Interviewer: The target is a hemerythrin-like domain-containing protein from Betaproteobacteria, with this sequence: MSALTWNEALAVDQPHIDATHREFVQLLGGVEAALESALEGDTATLGRALDDFITHSEAHFAQEDAWMLRVGFGAGHCHGTEHAQVLELMHEVRRRLQAQGDVQVVRQLVPALAQWFPIHAGSLDAGLAEAMRARGFDPDTGQMLKPPEAD

The starting nanobody, numbered sequentially like the target, is: QVQLQESGGGLVQAGGSLRLSCAASGRISIFIPYGWFRQAPGKEREFVAAIVLSPGSIKYVDSVKGRFTISRDNSKNTVYLEMNSLKPEDTAVYYCGADPVPVENLADPNNYNYWGQGTQVTVSS

Predicted starting complex, target first:
Amino acid sequence: MSALTWNEALAVDQPHIDATHREFVQLLGGVEAALESALEGDTATLGRALDDFITHSEAHFAQEDAWMLRVGFGAGHCHGTEHAQVLELMHEVRRRLQAQGDVQVVRQLVPALAQWFPIHAGSLDAGLAEAMRARGFDPDTGQMLKPPEAD
Amino acid sequence: QVQLQESGGGLVQAGGSLRLSCAASGRISIFIPYGWFRQAPGKEREFVAAIVLSPGSIKYVDSVKGRFTISRDNSKNTVYLEMNSLKPEDTAVYYCGADPVPVENLADPNNYNYWGQGTQVTVSS
Repeated sequence: MSALTWNEALAVDQPHIDATHREFVQLLGGVEAALESALEGDTATLGRALDDFITHSEAHFAQEDAWMLRVGFGAGHCHGTEHAQVLELMHEVRRRLQAQGDVQVVRQLVPALAQWFPIHAGSLDAGLAEAMRARGFDPDTGQMLKPPEAD
Repeated sequence: QVQLQESGGGLVQAGGSLRLSCAASGRISIFIPYGWFRQAPGKEREFVAAIVLSPGSIKYVDSVKGRFTISRDNSKNTVYLEMNSLKPEDTAVYYCGADPVPVENLADPNNYNYWGQGTQVTVSS
């Protein structure tokens, strides 16, 4: 049983965010699937799955952080703080896998993120998606119908 | 990266109450497990209670269940241990431990890489 599977309650009704969030769920599932063979001694597959997931998450969070600024949120917003905390966790887990072969710490990452992600998406990413709709922000072109006021 | 400072210890009569605090600084997140451990003279450090918010879990050693409550105030980056119905056998130095990643066994002190200096709890009869 997967710790996190996509369902429509996770959608924030912004196509770019929802597509990236589906990929997040899929890649976390890929890490979870790779744990079975790693517990039997094949940690190379787990390392690649974890690297793919981290690389995706870095780009995912960076894009959302940039959109937050475009639509008028401050650079110190708690959304970006949560992203930084999750990346720090992921980087430490990767370090322990690489340095110590610590498969168990990777196994514990999965339920931690599976619990965190729906709460984060349903609150902070939903707020971003609503702000993007309210501003008429088009992520494909970077154009915005209602830019934030300068002051 | 994680710095811990315990406080709230002291001398109390059996049946009394104390509240221990563990103030955390540095990198703080909902993923960090915090544990309370205690050590009496000549004994090994033993598990008392632990909390992690994601994945959500609280654990107690059997001898304190129903008497002690662990909690966490994220806004103050502080973990508390409310100790009620204290007994002389609760006398020990109480330590707060933490780790930057979730751990499988919250009760295993070897899973905690950061420790405070400890606070003395003395329960007189």

Designer: All structures and binding changes here are computational predictions, unconfirmed by measurement.

Interviewer: The first design is I30R+E104D. What do those binder residues touch?

Designer: Ile30, in CDR1, grazes the target's Trp116. Glu104, in CDR3, forms a salt bridge with its Arg107 and rests against Gln108. The pair is predicted to destabilize the complex. Arg30 still only grazes Trp116, while Asp104 keeps the Gln108 contact but loses the bridge, perhaps because it is one carbon shorter. The binder's Gly56 also loses its backbone hydrogen bond to the target's Gln115.

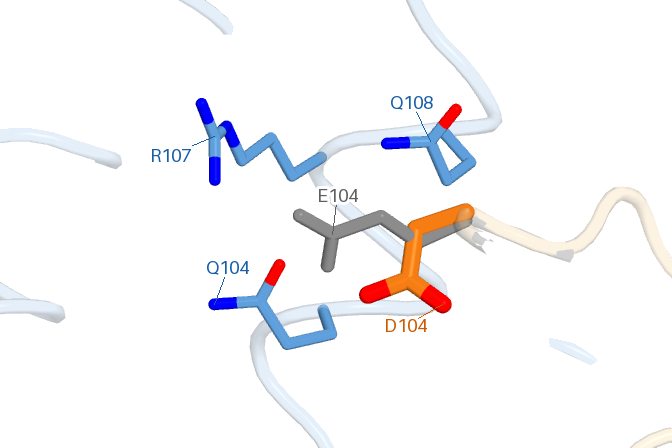
E104D beside the target's Gln104, Arg107 and Gln108, with the old side chain gray, the new one orange and target residues blue. Here and below, any dashes link polar atoms that lie close in one sampled model; only those that persist from model to model count as bonds in the text.

Interviewer: What about V101M+E104T?

Designer: Val101, in CDR3, nestles against the target's helical residues Leu89, Glu92, Val93 and Val105, and Glu104 pairs with its Arg107. These substitutions are predicted to destabilize the complex greatly, and no reliable binding arrangement emerges. Methionine may be too long for valine's niche, and threonine has no charge to offer arginine.

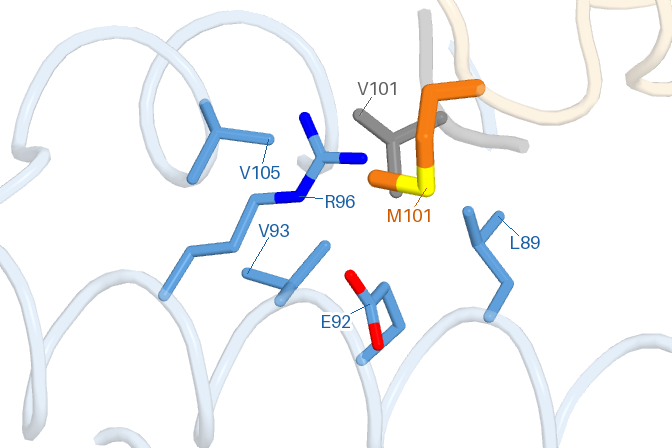
V101M among the target's Leu89, Glu92, Val93, Arg96 and Val105.

Interviewer: How does I30H+D99N fare?

Designer: Ile30 lies at the edge of the target's Trp116, and Asp99, in CDR3, makes a salt bridge with its Arg96. Strong destabilization is predicted, with the binder's placement uncertain. Asparagine keeps aspartate's shape without its charge, so a lost bridge is plausible, though the histidine could also contribute.

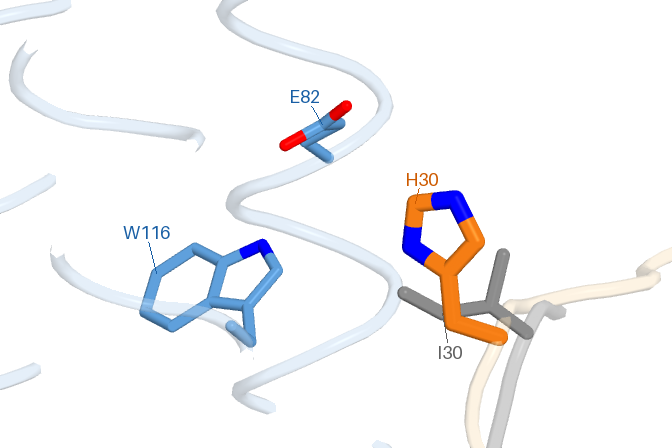
I30H near the target's Glu82 and Trp116.

Interviewer: And F31D+D99H?

Designer: Phe31, in CDR1, covers a hydrophobic patch made of the target's Val86, Leu89, Ala112, Leu113 and Trp116. Asp99 is Arg96's partner. The design is predicted to destabilize the complex severely and yields no trustworthy structure. Burying a carboxylate against nonpolar groups is usually costly, and histidine cannot supply the negative charge that suits arginine.

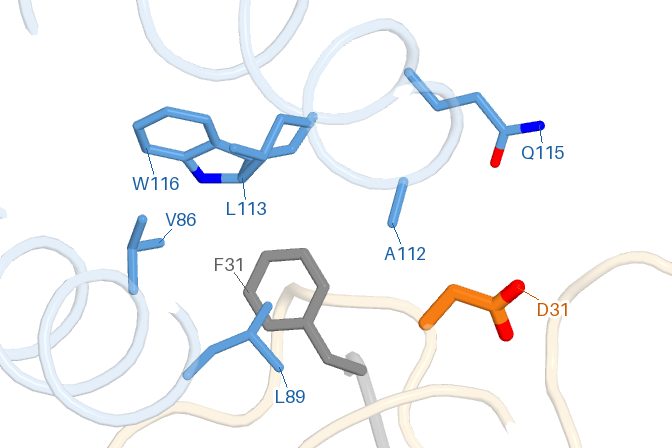
F31D facing the target's Val86, Leu89, Ala112, Leu113 and Trp116.

Interviewer: What happens with R27Y+L53S?

Designer: Arg27, in CDR1, lies against the target's Glu88 and forms a salt bridge with it. Leu53, in CDR2, hydrogen-bonds through its backbone to the target's Gln115. The prediction is a less stable complex, with no dependable geometry. Tyrosine removes the charge pairing. Serine could keep a backbone bond in principle, but might loosen the loop.

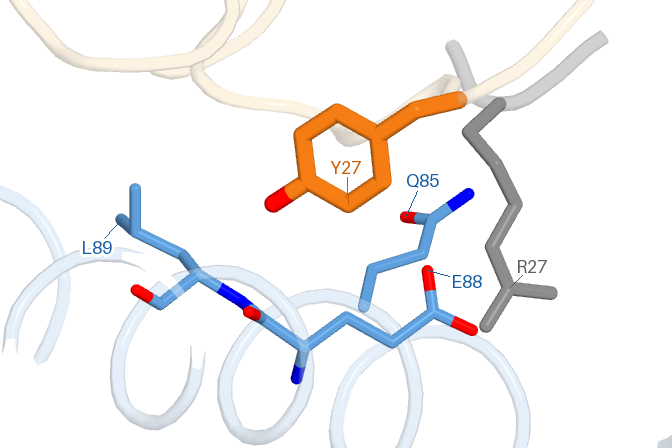
R27Y beside the target's Gln85, Glu88 and Leu89.

Interviewer: Take V103T+E104D, both in CDR3.

Designer: Val103 brushes the target's Gln108, while Glu104 contacts both Gln108 and Arg107. Together the substitutions are predicted to destabilize the complex. The docking is too uncertain for contacts to explain why, and nothing separates the added hydroxyl from the shortened acid.

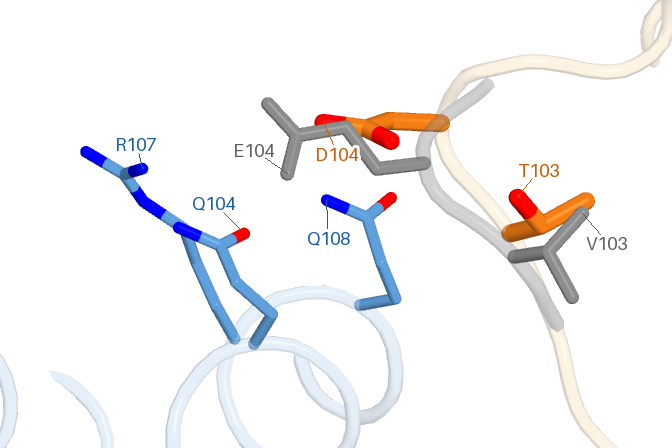
V103T+E104D near the target's Gln104, Arg107 and Gln108.

Interviewer: What about P100L+V103T?

Designer: Pro100, in CDR3, only skims the target's Leu89, Glu92 and Arg96, and Val103 skims its Gln108. This design is predicted to stabilize the complex greatly, so it becomes the parent sequence. Leu100 now packs against Glu92, while Thr103 remains peripheral. Leucine may cover the carbon portion of the glutamate side chain, and replacing proline may free the loop, but neither substitution can take sole credit. The gain comes even though the binder's Arg27 loses its salt bridge to Glu88.

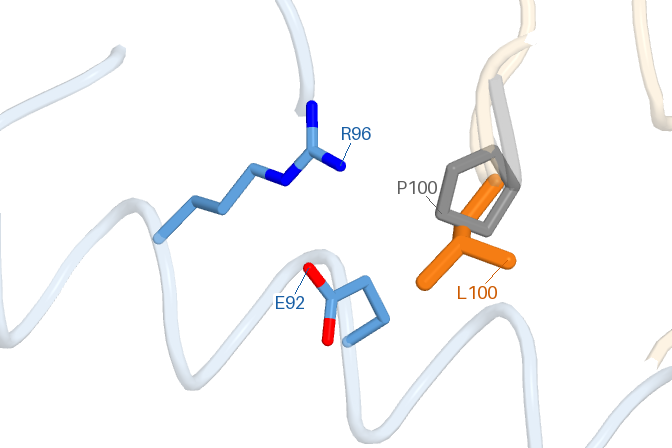
P100L beside the target's Glu92 and Arg96.

Interviewer: On that parent, what does S29T+E104D do?

Designer: Ser29, in CDR1, rests on the target's Gln85, and Glu104 still bridges to its Arg107. A large destabilization is predicted. Thr29 stays on Gln85, and Asp104 trades the bridge for a hydrogen bond to Gln108. The binder's Arg27 regains its Glu88 bridge, but Ile28 and Leu53 lose their backbone bonds to the target, and Phe31 exchanges contact with Ala112 for Gln85. Threonine's extra methyl may nudge CDR1 out of position.

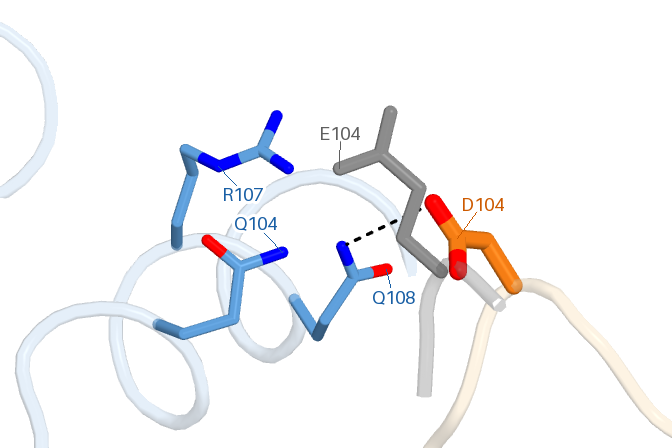
E104D with the target's Gln104, Arg107 and Gln108.

Interviewer: Does I30R+E104D behave differently on this parent?

Designer: Ile30 starts in slight contact with the target's Trp116, and Glu104 with its Arg107 bridge. Again the pair is predicted to destabilize the complex. Arg30 grazes Gln85 and Trp116, and this time Asp104 keeps the bridge, so reach alone cannot explain the outcome. The binder's Leu53 loses its backbone bond to Gln115, which may matter more.

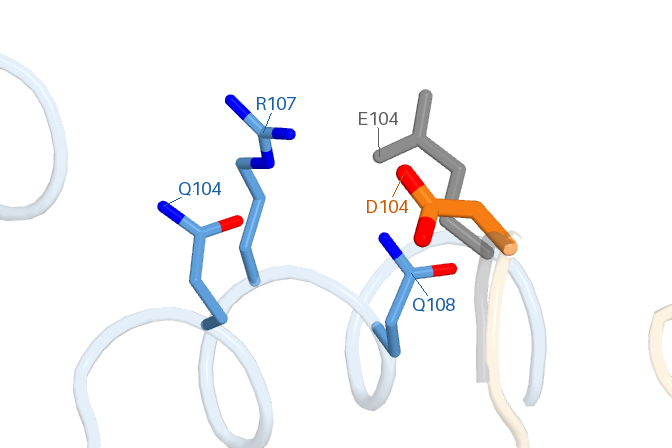
E104D alongside the target's Gln104, Arg107 and Gln108.

Interviewer: How about S29P+S54D?

Designer: Ser29 touches the target's Gln85, and Ser54, in CDR2, hydrogen-bonds to the backbone of its Ala112. The complex is predicted to be far less stable, and its arrangement is unresolved. Proline could distort CDR1, while a charged aspartate cannot donate a hydrogen bond to a backbone carbonyl as serine can.

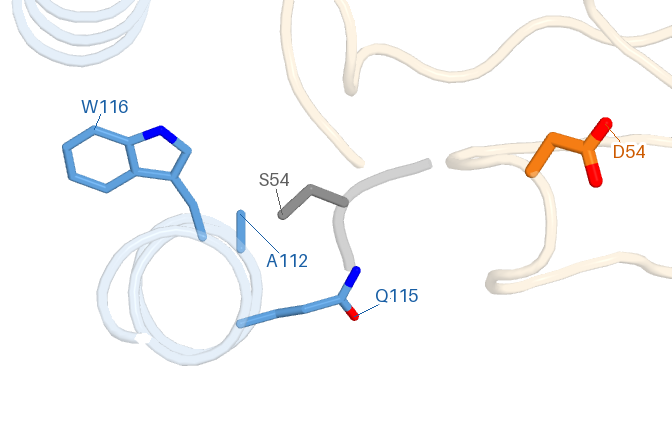
S54D, laid onto the parent's pose, near the target's Ala112, Gln115 and Trp116.

Interviewer: What comes of F31W+L100Q?

Designer: Phe31 fills the target's hydrophobic patch around Leu89 and Trp116, and Leu100 leans on its Glu92. These substitutions are predicted to destabilize the complex sharply, leaving no credible docking. Tryptophan may be too bulky despite being aromatic, and glutamine replaces a nonpolar surface with a polar amide.

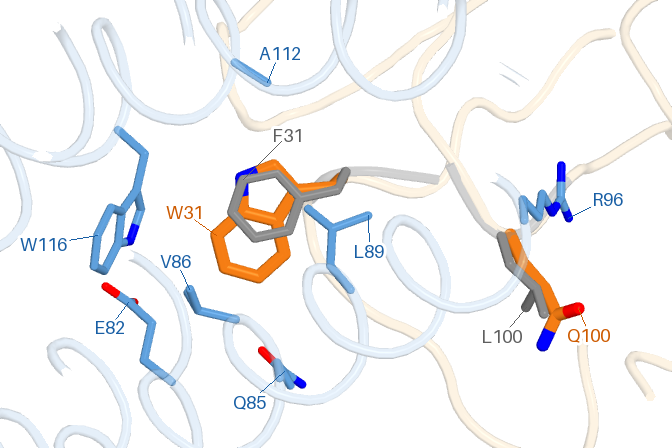
F31W+L100Q with the target's Val86, Leu89, Arg96, Ala112 and Trp116.

Interviewer: And F31L+L53N?

Designer: Phe31 occupies that same patch, and Leu53's backbone bonds to the target's Gln115. The predicted destabilization is large, and the binder's position is again unclear. Leucine is hydrophobic but may underfill the space, while asparagine might alter how CDR2 sits.

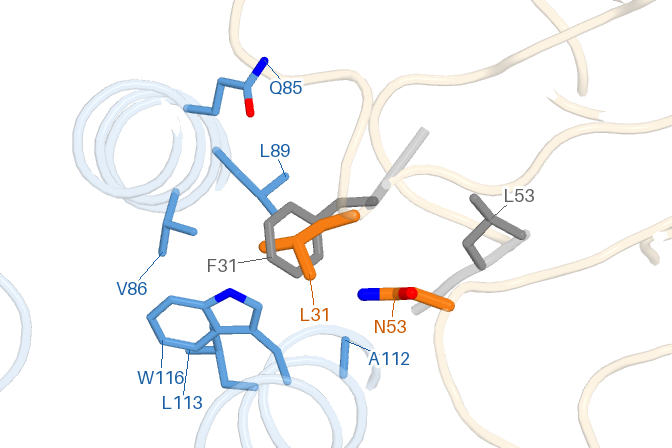
F31L+L53N with the target's Val86, Leu89, Ala112, Leu113 and Trp116.

Interviewer: Suppose the pairing is R27L+F31L.

Designer: In this parent, Arg27 hardly reaches the target's Glu88, while Phe31 spans the hydrophobic patch. The design is predicted to destabilize the complex. The binder shifts, and Leu27 settles against the target's Glu88, Leu89 and Glu92. Leu31 keeps Leu89, Ala112 and Trp116 but loses Val86 and Leu113. The binder's Ile30 and Leu100 gain packing, yet Ile28, Leu53 and Ser54 lose their hydrogen bonds to the target. The new packing apparently cannot repay those losses.

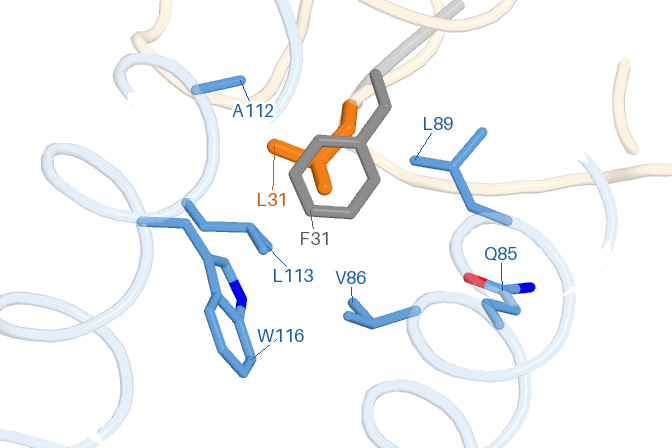
F31L against the target's Val86, Leu89, Ala112, Leu113 and Trp116.

Interviewer: What does I28T+G56Q do?

Designer: Both residues make backbone hydrogen bonds, Ile28 in CDR1 to the target's Gln85 and Gly56 in CDR2 to its Gln115. The pair is predicted to stabilize the complex and is carried forward in the parent sequence. Thr28 and Gln56 keep those bonds, and the binder's Arg27 packs against Glu88 again. Polar side chains may suit these spots beside glutamines, but the contacts explain little of the gain.

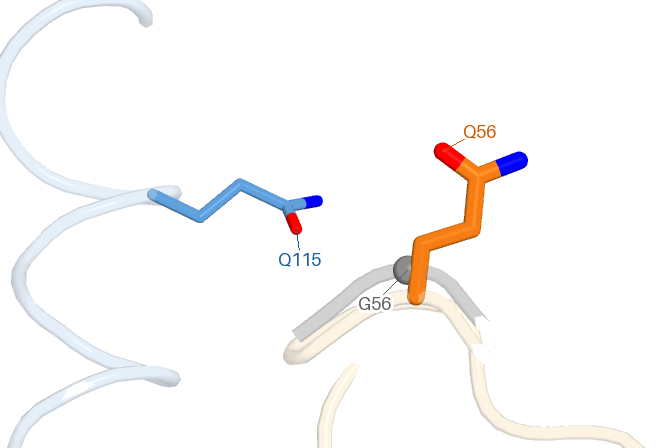
G56Q beside the target's Gln115.

Interviewer: From there, what about T103V+E104D?

Designer: Thr103 brushes the target's Gln108, and Glu104 packs against it, now without the Arg107 bridge. This combination is predicted to destabilize the complex. Val103 and Asp104 make much the same contacts, but elsewhere the binder's Arg27 leaves Glu88, Leu53 loses its Gln115 bond and Pro55 slips off the target's Pro111. A change in CDR3 may subtly reposition the other loops.

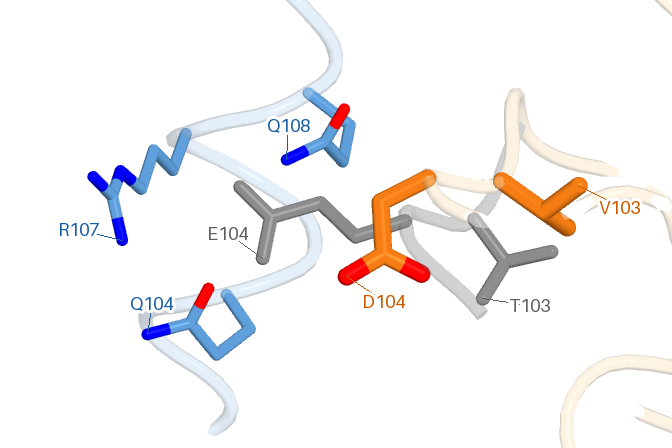
T103V+E104D near the target's Gln104, Arg107 and Gln108.

Interviewer: And L100V+V101Y?

Designer: Leu100 rests on the target's Glu92, and Val101 sits among its Leu89, Glu92, Arg96 and Val105. The substitutions are predicted to destabilize the complex greatly, with no convincing bound structure. Valine may be too short at position 100, and tyrosine, like methionine earlier, may overfill the niche at 101.

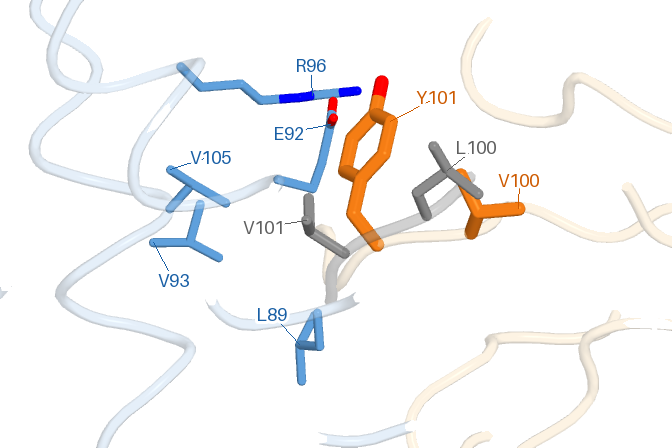
L100V+V101Y among the target's Leu89, Glu92, Val93, Arg96 and Val105.

Interviewer: Which design is best overall?

Designer: The one carrying I28T+G56Q+P100L+V103T. It is predicted to form a far more stable complex than the starting nanobody, with a confidently modelled interface. Its sequence is: QVQLQESGGGLVQAGGSLRLSCAASGRTSIFIPYGWFRQAPGKEREFVAAIVLSPQSIKYVDSVKGRFTISRDNSKNTVYLEMNSLKPEDTAVYYCGADLVPTENLADPNNYNYWGQGTQVTVSS

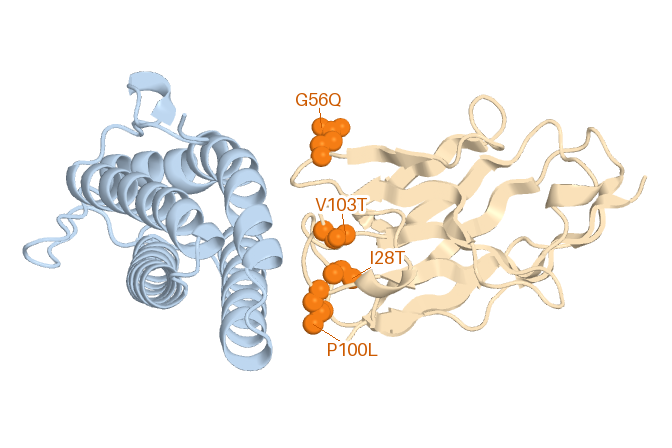
The whole final complex, with the target pale blue, the binder pale orange and side chains that differ from the start as orange spheres.

Interviewer: What does this target want from a binder?

Designer: The predictions favor closely fitted nonpolar side chains on its helices. That means phenylalanine at binder position 31 for the patch around the target's Leu89 and Trp116, compact valine at 101 near its Val105, and leucine at 100 against its Glu92, accompanied by threonine at 103.

Around these, they favor the binder's Asp99 paired with Arg96, Glu104 against Gln108, and small serines at 29 and 54, the latter bonding to Ala112. Backbone hydrogen bonds from position 28 to the target's Gln85, and from 53 and 56 to its Gln115, are worth preserving, with threonine at 28 and glutamine at 56. The salt bridges to the target's Glu88 and Arg107 appear dispensable.

Substitutions always come in pairs here, so individual blame is tentative. Still, the predictions argue against resizing or charging Phe31, enlarging Val101, neutralizing Asp99, shortening Glu104, or gaining packing at the cost of those hydrogen bonds.